An antibody Fv against bacterial 8-oxo-dGTP diphosphatase

The starting design is an antibody Fv whose heavy and light chains sit mainly against the C-terminal helices and loops of a bacterial 8-oxo-dGTP diphosphatase.

Target sequence: MIEVAAAIIENAQGQILIAKRKVGKSQAGLWEFPGGKIEAGETAQDCLVRELQEEMNMLIQPGERFGVNEHDYGTVQIRLIAYWATFVSGEMRLVDHDEYAWVERDELNNYIFAPADIKFVEMLV

Starting design: VH: EVQLVQSGAEVKKPGESLKISCKGSGYEFEYSNMGWVRQMPGKGLEWMGIISIKYGKIRYSPSFQGQVTISADKSITTAYLQWSSLKASDTAMYYCARFMVRVGLAYWGQGTLVTVSS VL: DIVMTQTPLSSPVTLGQPASISCRSSQSLLGPGGITGLSWLQQRPGQPPRLLIYDVSNRFSGVPDRFSGSGAGTDFTLKISRVEAEDVGVYYCMQDFRYPFTFGGGTKVEIK

The two are predicted to dock like this:
């Protein structure tokens, strides 16, 4: 079981940040809530702060735990741990994603999400 | 299997309050949602609003904003539709329905008939 | 609000013959992720609605293959290849592209 953190990031307008997986080996064209694999000795919140800085040049403030989803991709099982977070600062610069969007909750259904993320989309609609 | 079971039919007078229920089973209720749809006698379907159970926002269709209250109690896996003061024009069939991402209104309750007359 | 317009209002059909129902939206239902937020519901007499078709053309579980959906953008069609007695009822298109969700006015299918 691999533990992965995800951030449900709201801006001041109540929009949610989503990002499109980069062209390559990993499900290109699917959208996700940004985050990454939790490293040894790291909390999920610390992971999110680190990953958002590394991947998107964003400073975020994690808040309450949003939810947990365990997903079986066949060859790997993941435990996706999501936290609410707020955008603090930074000029968005994508390292590991092809696109990003700030979307209204009721528009999330218009995007094709990675399977592990779908549960969180359904919680937000 | 997913089931949505609604409370029974209601006969009310104008000015009375009412709370009808929709109990969900066969899925993770807390991590889901519940929509409400009105069908006036002999008429089509009207979207009323939706609640996202755990962290969700309650979203009303503009024509129902301020006219009804949508709520839920996750401890008993039940969503509610509520009026503080019924009008004769509230006479209708009311359905709950679960919205599923990429699919739509996949599961429906059996309906609750509300009749409001003097 | 996105307006959904269905035609015809009534579709009397001879048993075993095809039926075709049109739905037009006031704006495109195509999302940035390639999903079109258009579905079709069937409401048999005295019953709640049930989902037939989602994302324009995908049959929901348990829906017979005589039901098919097609279209793009703002123009959509539900077809029943051979109408059976149990197909009598009212059919609605619905959009979930933009809140609030909206329904077409309905098309009554009946045996003549």

Numbering runs sequentially along each chain, and antibody residues are marked heavy or light. Heavy Val101 lies against target Val121, Glu122 and Val125, while heavy Tyr31, Lys54 and Tyr55 gather around target Met123. Heavy Glu28 forms a salt bridge with target Lys119. Heavy Phe99 and Arg102 meet target Asn109, and light CDR1 and CDR3 cover the target stretch from Asp106 to Ile112.

However plausible they look, all structures and binding effects here are computed predictions, not measurements. Each variant is compared with the baseline, the best design up to that point.

What does heavy S52G do to a CDR2 position where serine only grazes target Met123 and Val125?

Result: Predicted affinity increases, and this variant becomes the baseline. The glycine has no steady target contact, and heavy Arg59 loses its hydrogen bond to the backbone of target Val125. The contacts do not explain the gain, though glycine may let the loop settle more comfortably.

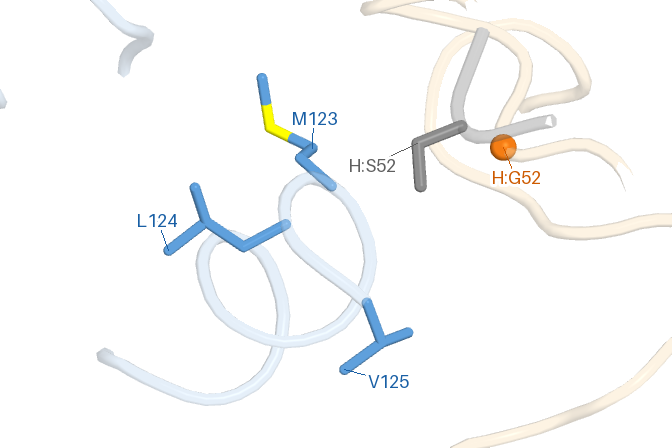
Heavy S52G is shown with the old side chain in gray, the new residue in orange and target Met123, Leu124 and Val125 in blue. Each close-up shows one of several predicted models, with close polar atoms joined by dashes; the description keeps to bonds found in a majority of the models.

How does heavy R102Q fare, given that this CDR3 arginine hydrogen-bonds to target Asn109 through its own backbone?

Result: The modelled interface improves, and the replacement is carried forward. Glutamine keeps that bond and adds one from its side chain to the backbone of target Phe113, although heavy Val101 loses contact with target Asn109. A neutral amide pairs well with exposed backbone, which probably accounts for the gain.

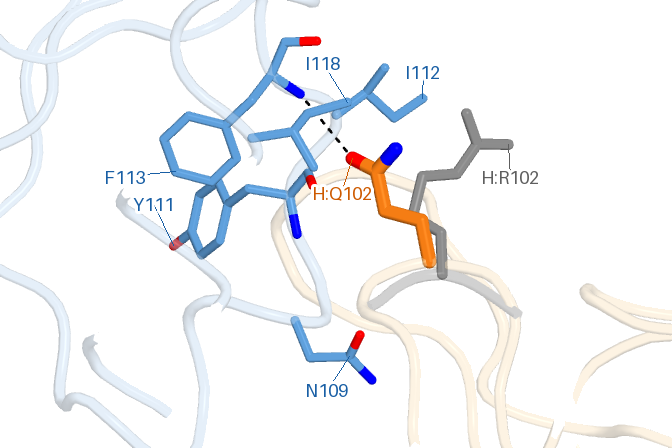
Heavy R102Q is shown with target Asn109, Tyr111, Ile112, Phe113 and Ile118.

Heavy Gly56 in CDR2 shares a backbone-to-backbone hydrogen bond with target Met123. What follows from G56A?

Result: Predicted affinity is about the same, so the baseline stays. Alanine makes no lasting target contact, and neighboring heavy Tyr55 loses its hydrogen bonds and its packing against target Met123. Heavy Lys57 also comes near the like-charged target Arg105. These shifts cost little overall, suggesting that the loop can sit in more than one way.

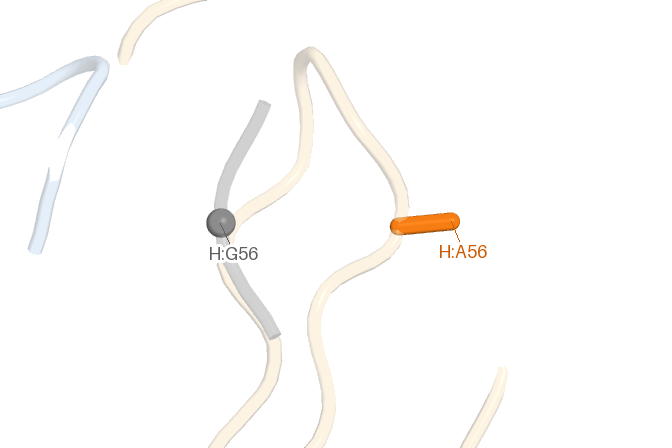
Heavy G56A is shown with the old binder laid onto the new pose and no target residue near enough to draw.

What about heavy Y55L? This CDR2 tyrosine rests on target Phe66, Trp84 and Met123, and hydrogen-bonds to target Arg105 and the Phe66 backbone.

Result: The calculation has no clear preference, and tyrosine is retained. Leucine touches target Phe66 and Leu124 without either hydrogen bond. Some hydrophobic contact near target Phe66 may be all this position needs to supply.

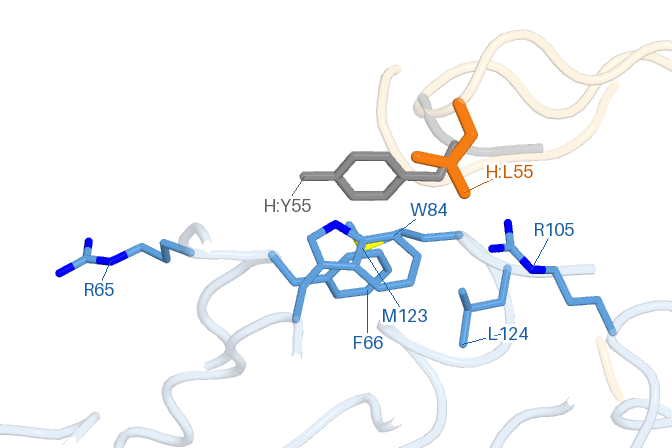
Heavy Y55L is shown among target Phe66, Trp84, Arg105, Met123 and Leu124.

Heavy Gln102 hydrogen-bonds to target Asn109 and the backbone of target Phe113. How does Q102I compare?

Result: It is strongly disfavored by the calculation and is set aside. No reliable pose emerges, so its contacts cannot be described. Isoleucine has no side-chain hydrogen-bonding group, which may be a poor match for the target's polar backbone here.

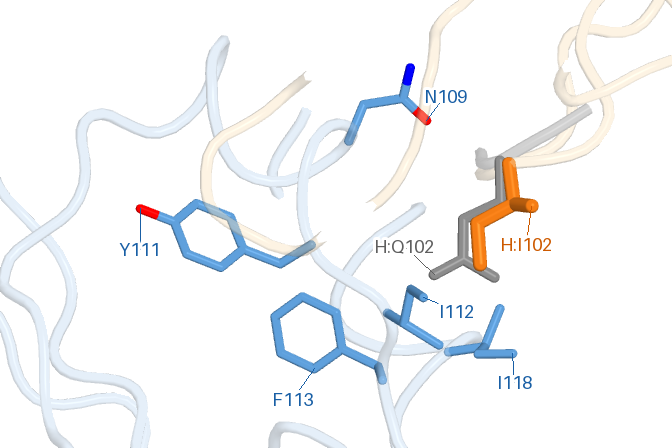
Heavy Q102I is shown with target Asn109, Tyr111, Ile112, Phe113 and Ile118.

What happens with light G33K, where the CDR1 glycine pairs its backbone with that of target Asn110?

Result: Predicted affinity is lower, and glycine stays. Lysine reaches target Trp31 and forms a salt bridge with target Glu99, but it also approaches the positive target Lys20. The backbone pairing disappears, as does a hydrogen bond from heavy Asn33 to target Glu122. Those losses and the repulsion probably outweigh the new contacts.

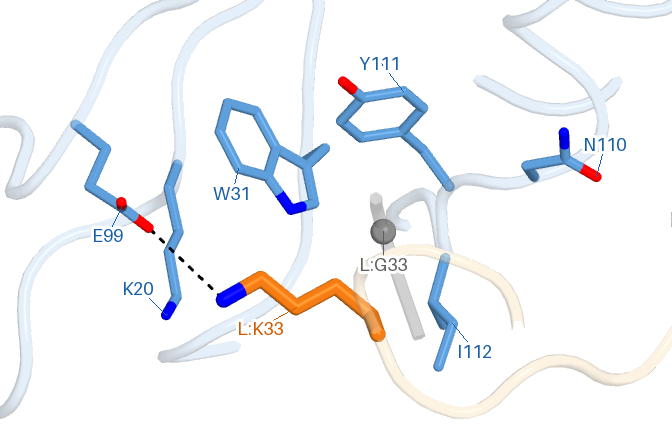
Light G33K is shown with target Lys20, Trp31, Glu99 and Asn110.

Heavy Tyr55 sets its ring against target Phe66, Trp84 and Met123 and offers its hydroxyl to the Phe66 backbone. What is the effect of Y55F?

Result: Predicted affinity hardly moves, and the baseline is unchanged. Phenylalanine preserves the ring packing but has neither of the tyrosine's hydrogen bonds. As with leucine, this suggests that those bonds contribute little.

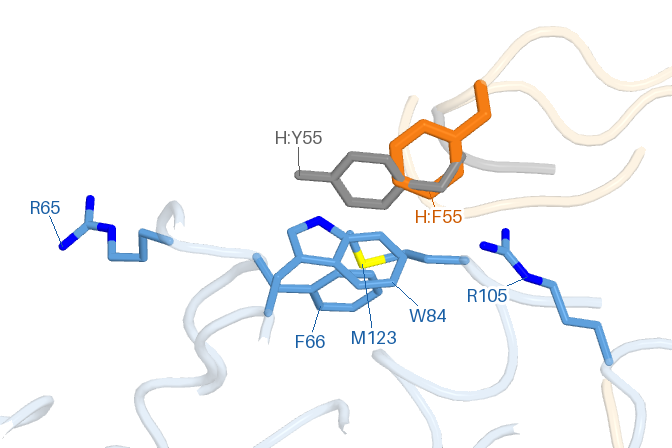
Heavy Y55F is shown among target Arg65, Phe66, Trp84, Arg105 and Met123.

Heavy Phe99 in CDR3 leans on target Asn109. What does F99M bring?

Result: The modelled interface deteriorates, so phenylalanine is kept. Methionine only brushes target Asn109 and Glu122, and heavy Asn33 loses a hydrogen bond to that glutamate. The broad, rigid ring probably fills this space and supports its neighbors better than a flexible chain does.

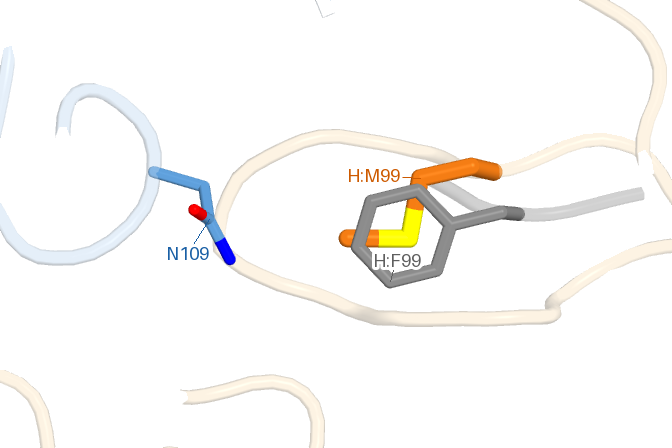
Heavy F99M is shown beside target Asn109.

How does the design respond to heavy V101M? The CDR3 valine nestles against target Val121, Glu122 and Val125, with its backbone hydrogen-bonded to the glutamate.

Result: Predicted affinity decreases sharply, and valine remains. Methionine keeps these contacts and also reaches target Asn109. Elsewhere, heavy Arg59 and light Asp96 gain contacts, while heavy Tyr55 loses its bond to target Arg105. The contacts do not account for so large a drop, but the longer side chain may be crowded here.

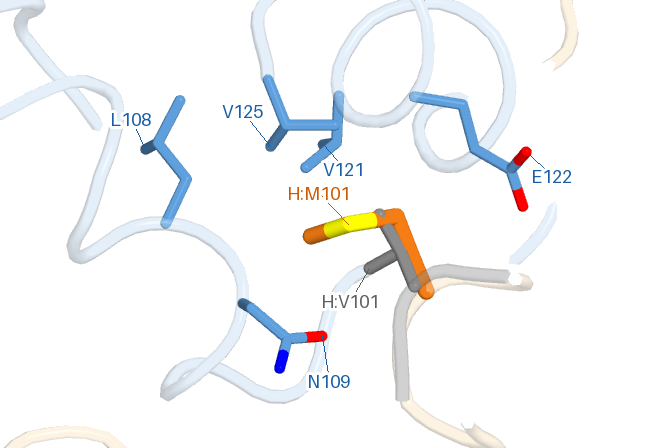
Heavy V101M is shown with target Leu108, Asn109, Val121, Glu122 and Val125.

Light Gly34 in CDR1 makes only glancing contact with target Asn110. What comes of G34L?

Result: The modelled interface is about as good as before, and the baseline stands. Leucine likewise just skims target Asn110, so its added bulk probably points away from the target.

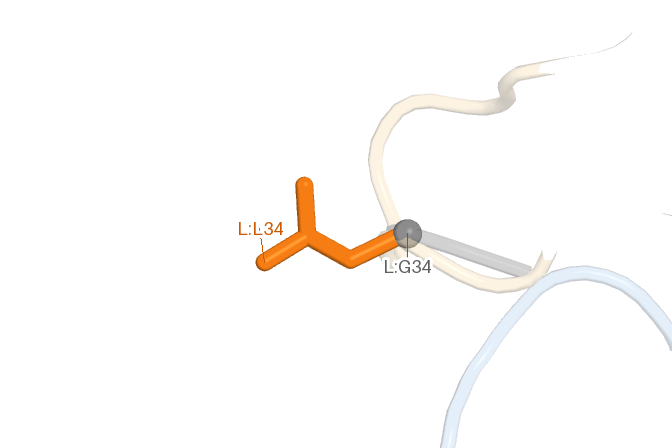
Light G34L is shown with no target residue close enough to draw.

What does heavy Q102L do where glutamine bonds to target Asn109 and the backbone of target Phe113?

Result: Predicted affinity is much lower, and glutamine is retained. Leucine keeps the backbone bond to target Asn109 but cannot make the side-chain bond to target Phe113. Arginine lacked that bond too, and isoleucine cannot form it. The site therefore seems to want a polar group of the right reach, and to tolerate a purely hydrophobic one especially poorly.

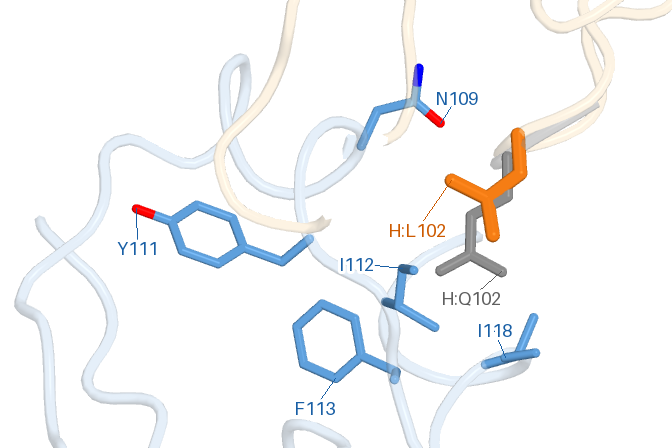
Heavy Q102L is shown with target Asn109, Tyr111, Ile112, Phe113 and Ile118.

Light Ile35 in CDR1 lies along target Asn110, Tyr111 and Ile112. How does I35R fare?

Result: It is favored by the calculation and joins the baseline. Arginine lies against target Asn109, Asn110 and Ile112, bonds to the Asn109 backbone through its side chain, and pairs its own backbone with that of Asn110. Heavy Gln102 gains packing against target Ile112, while heavy Tyr55 gives up its hydrogen bonds and its contact with target Trp84. The likely advantage is that arginine combines a long stem for packing with a tip that donates hydrogen bonds.

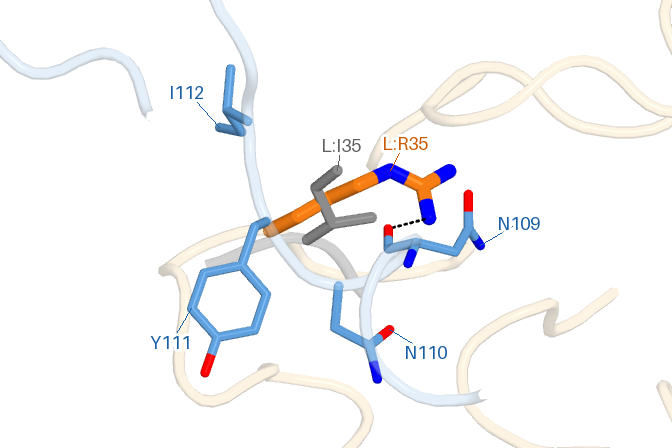
Light I35R is shown along target Asn109, Asn110, Tyr111 and Ile112.

What follows from light D96F, when this CDR3 aspartate now bonds to target Asn109 through its backbone?

Result: Predicted affinity is essentially level, and aspartate stays. Phenylalanine makes the same bond, which may explain why so different a side chain is tolerated. Light Pro32 gains contact with target Asn110, while light Arg35 loses its backbone pairing with that residue.

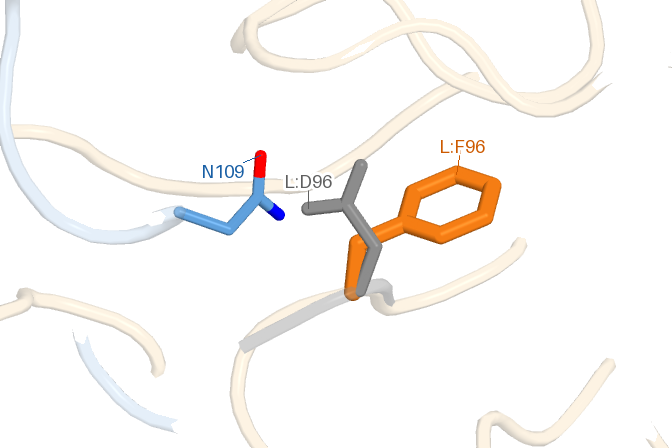
Light D96F is shown beside target Asn109.

Heavy Asn33 in CDR1 hydrogen-bonds to both the side chain and the backbone of target Glu122. What is the effect of N33K?

Result: The modelled interface deteriorates greatly, and the replacement is dropped. Despite its positive charge, lysine forms no salt bridge with the glutamate and rests on target Val125 instead. Heavy Val101 loses contact with that valine, and heavy Tyr55 with target Phe66. The short amide apparently fits a geometry that lysine overshoots.

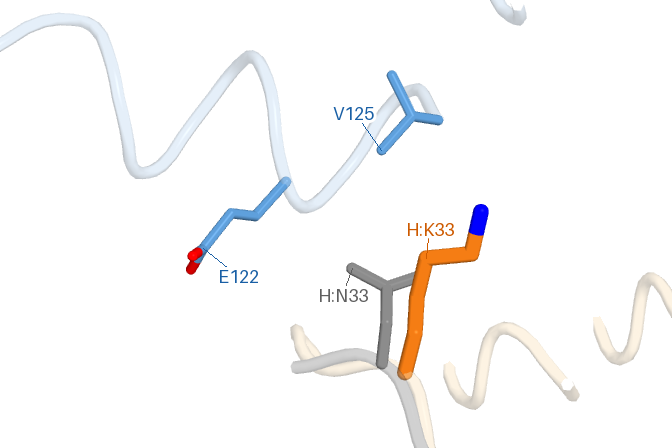
Heavy N33K is shown with target Glu122 and Val125.

Heavy Lys57 in CDR2 forms a salt bridge with target Asp106. How does K57Q compare?

Result: Predicted affinity decreases, so lysine is kept. Glutamine bonds to the backbones of target Met123 and Val125 and touches the valine, while heavy Arg59 gains packing against target Asp106. These contacts seem not to repay the loss of the charge pair.

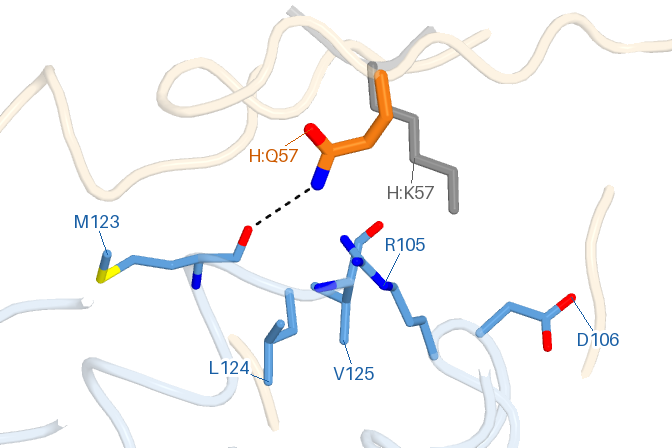
Heavy K57Q is shown with target Arg105, Asp106, Met123, Leu124 and Val125.

What about heavy K54Y, at a CDR2 position where lysine rests against target Met123?

Result: The calculation rates the two about equally, leaving the baseline in place. Tyrosine rests on the same methionine, suggesting that either a ring or the hydrocarbon stem of lysine can provide this contact.

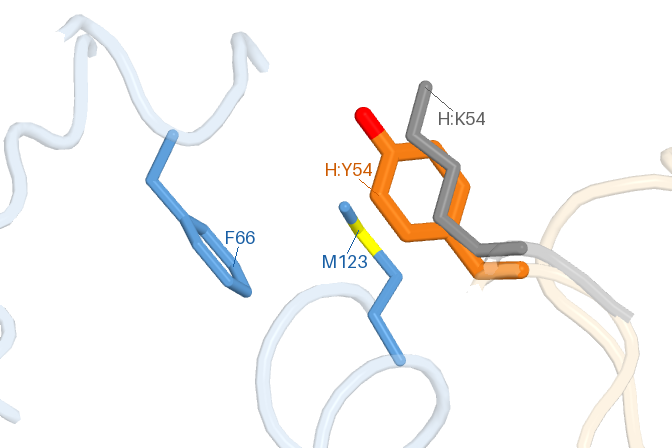
Heavy K54Y is shown with target Phe66 and Met123.

Light Phe97 in CDR3 presses against target Asn110 and hydrogen-bonds to it through its own backbone. What does F97H do?

Result: There is little change in predicted affinity, and phenylalanine remains. Histidine keeps the backbone bond and trades the packing for a side-chain hydrogen bond to target Asn110, which light Pro32 now touches as well. The exchange appears roughly even.

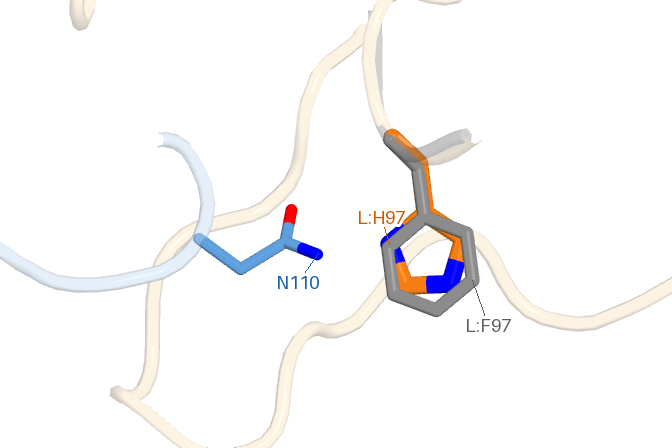
Light F97H is shown beside target Asn110.

The best design of the series carries heavy S52G + heavy R102Q + light I35R. Its predicted affinity is much higher than that of the starting design, and its interface is modelled with confidence.

Final design: VH: EVQLVQSGAEVKKPGESLKISCKGSGYEFEYSNMGWVRQMPGKGLEWMGIIGIKYGKIRYSPSFQGQVTISADKSITTAYLQWSSLKASDTAMYYCARFMVQVGLAYWGQGTLVTVSS VL: DIVMTQTPLSSPVTLGQPASISCRSSQSLLGPGGRTGLSWLQQRPGQPPRLLIYDVSNRFSGVPDRFSGSGAGTDFTLKISRVEAEDVGVYYCMQDFRYPFTFGGGTKVEIK

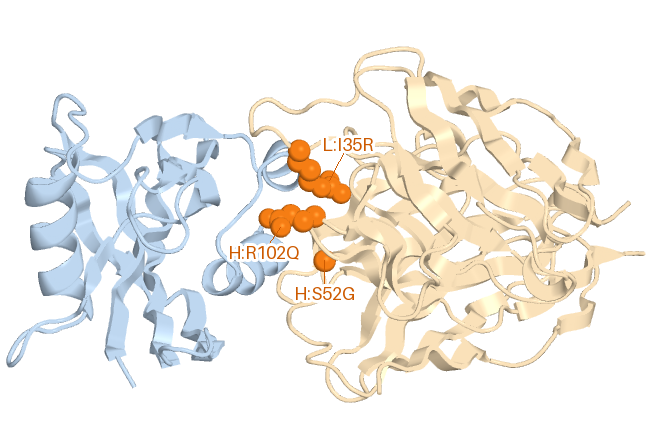
The whole final complex is shown with the target in pale blue, the binder in pale orange and the side chains that differ from the start as orange spheres.

What does this target want from a binder? Along the target stretch from Asn109 to Phe113, the predictions favor side chains that hydrogen-bond to backbone: glutamine at heavy 102 and arginine at light 35. They also favor an aromatic ring at heavy 99 and glycine at light 33. Around target Glu122, they prefer compact residues, with asparagine at heavy 33 for hydrogen bonds and valine at heavy 101 for packing. In heavy CDR2, they favor glycine at 52 and a positive charge at 57 facing target Asp106. The final model also has salt bridges from heavy Glu28, heavy Arg59 and light Arg98 to target Lys119, Asp106 and Glu107, respectively, though no variant replaces these residues.

Heavy 54, 55 and 56 and light 34, 96 and 97 accept the replacements tried with little predicted effect. The predictions argue against lysine at light 33, methionine at heavy 99 and neutral glutamine at heavy 57. They weigh most heavily against leucine or isoleucine at heavy 102, and against the longer lysine at heavy 33 or methionine at heavy 101.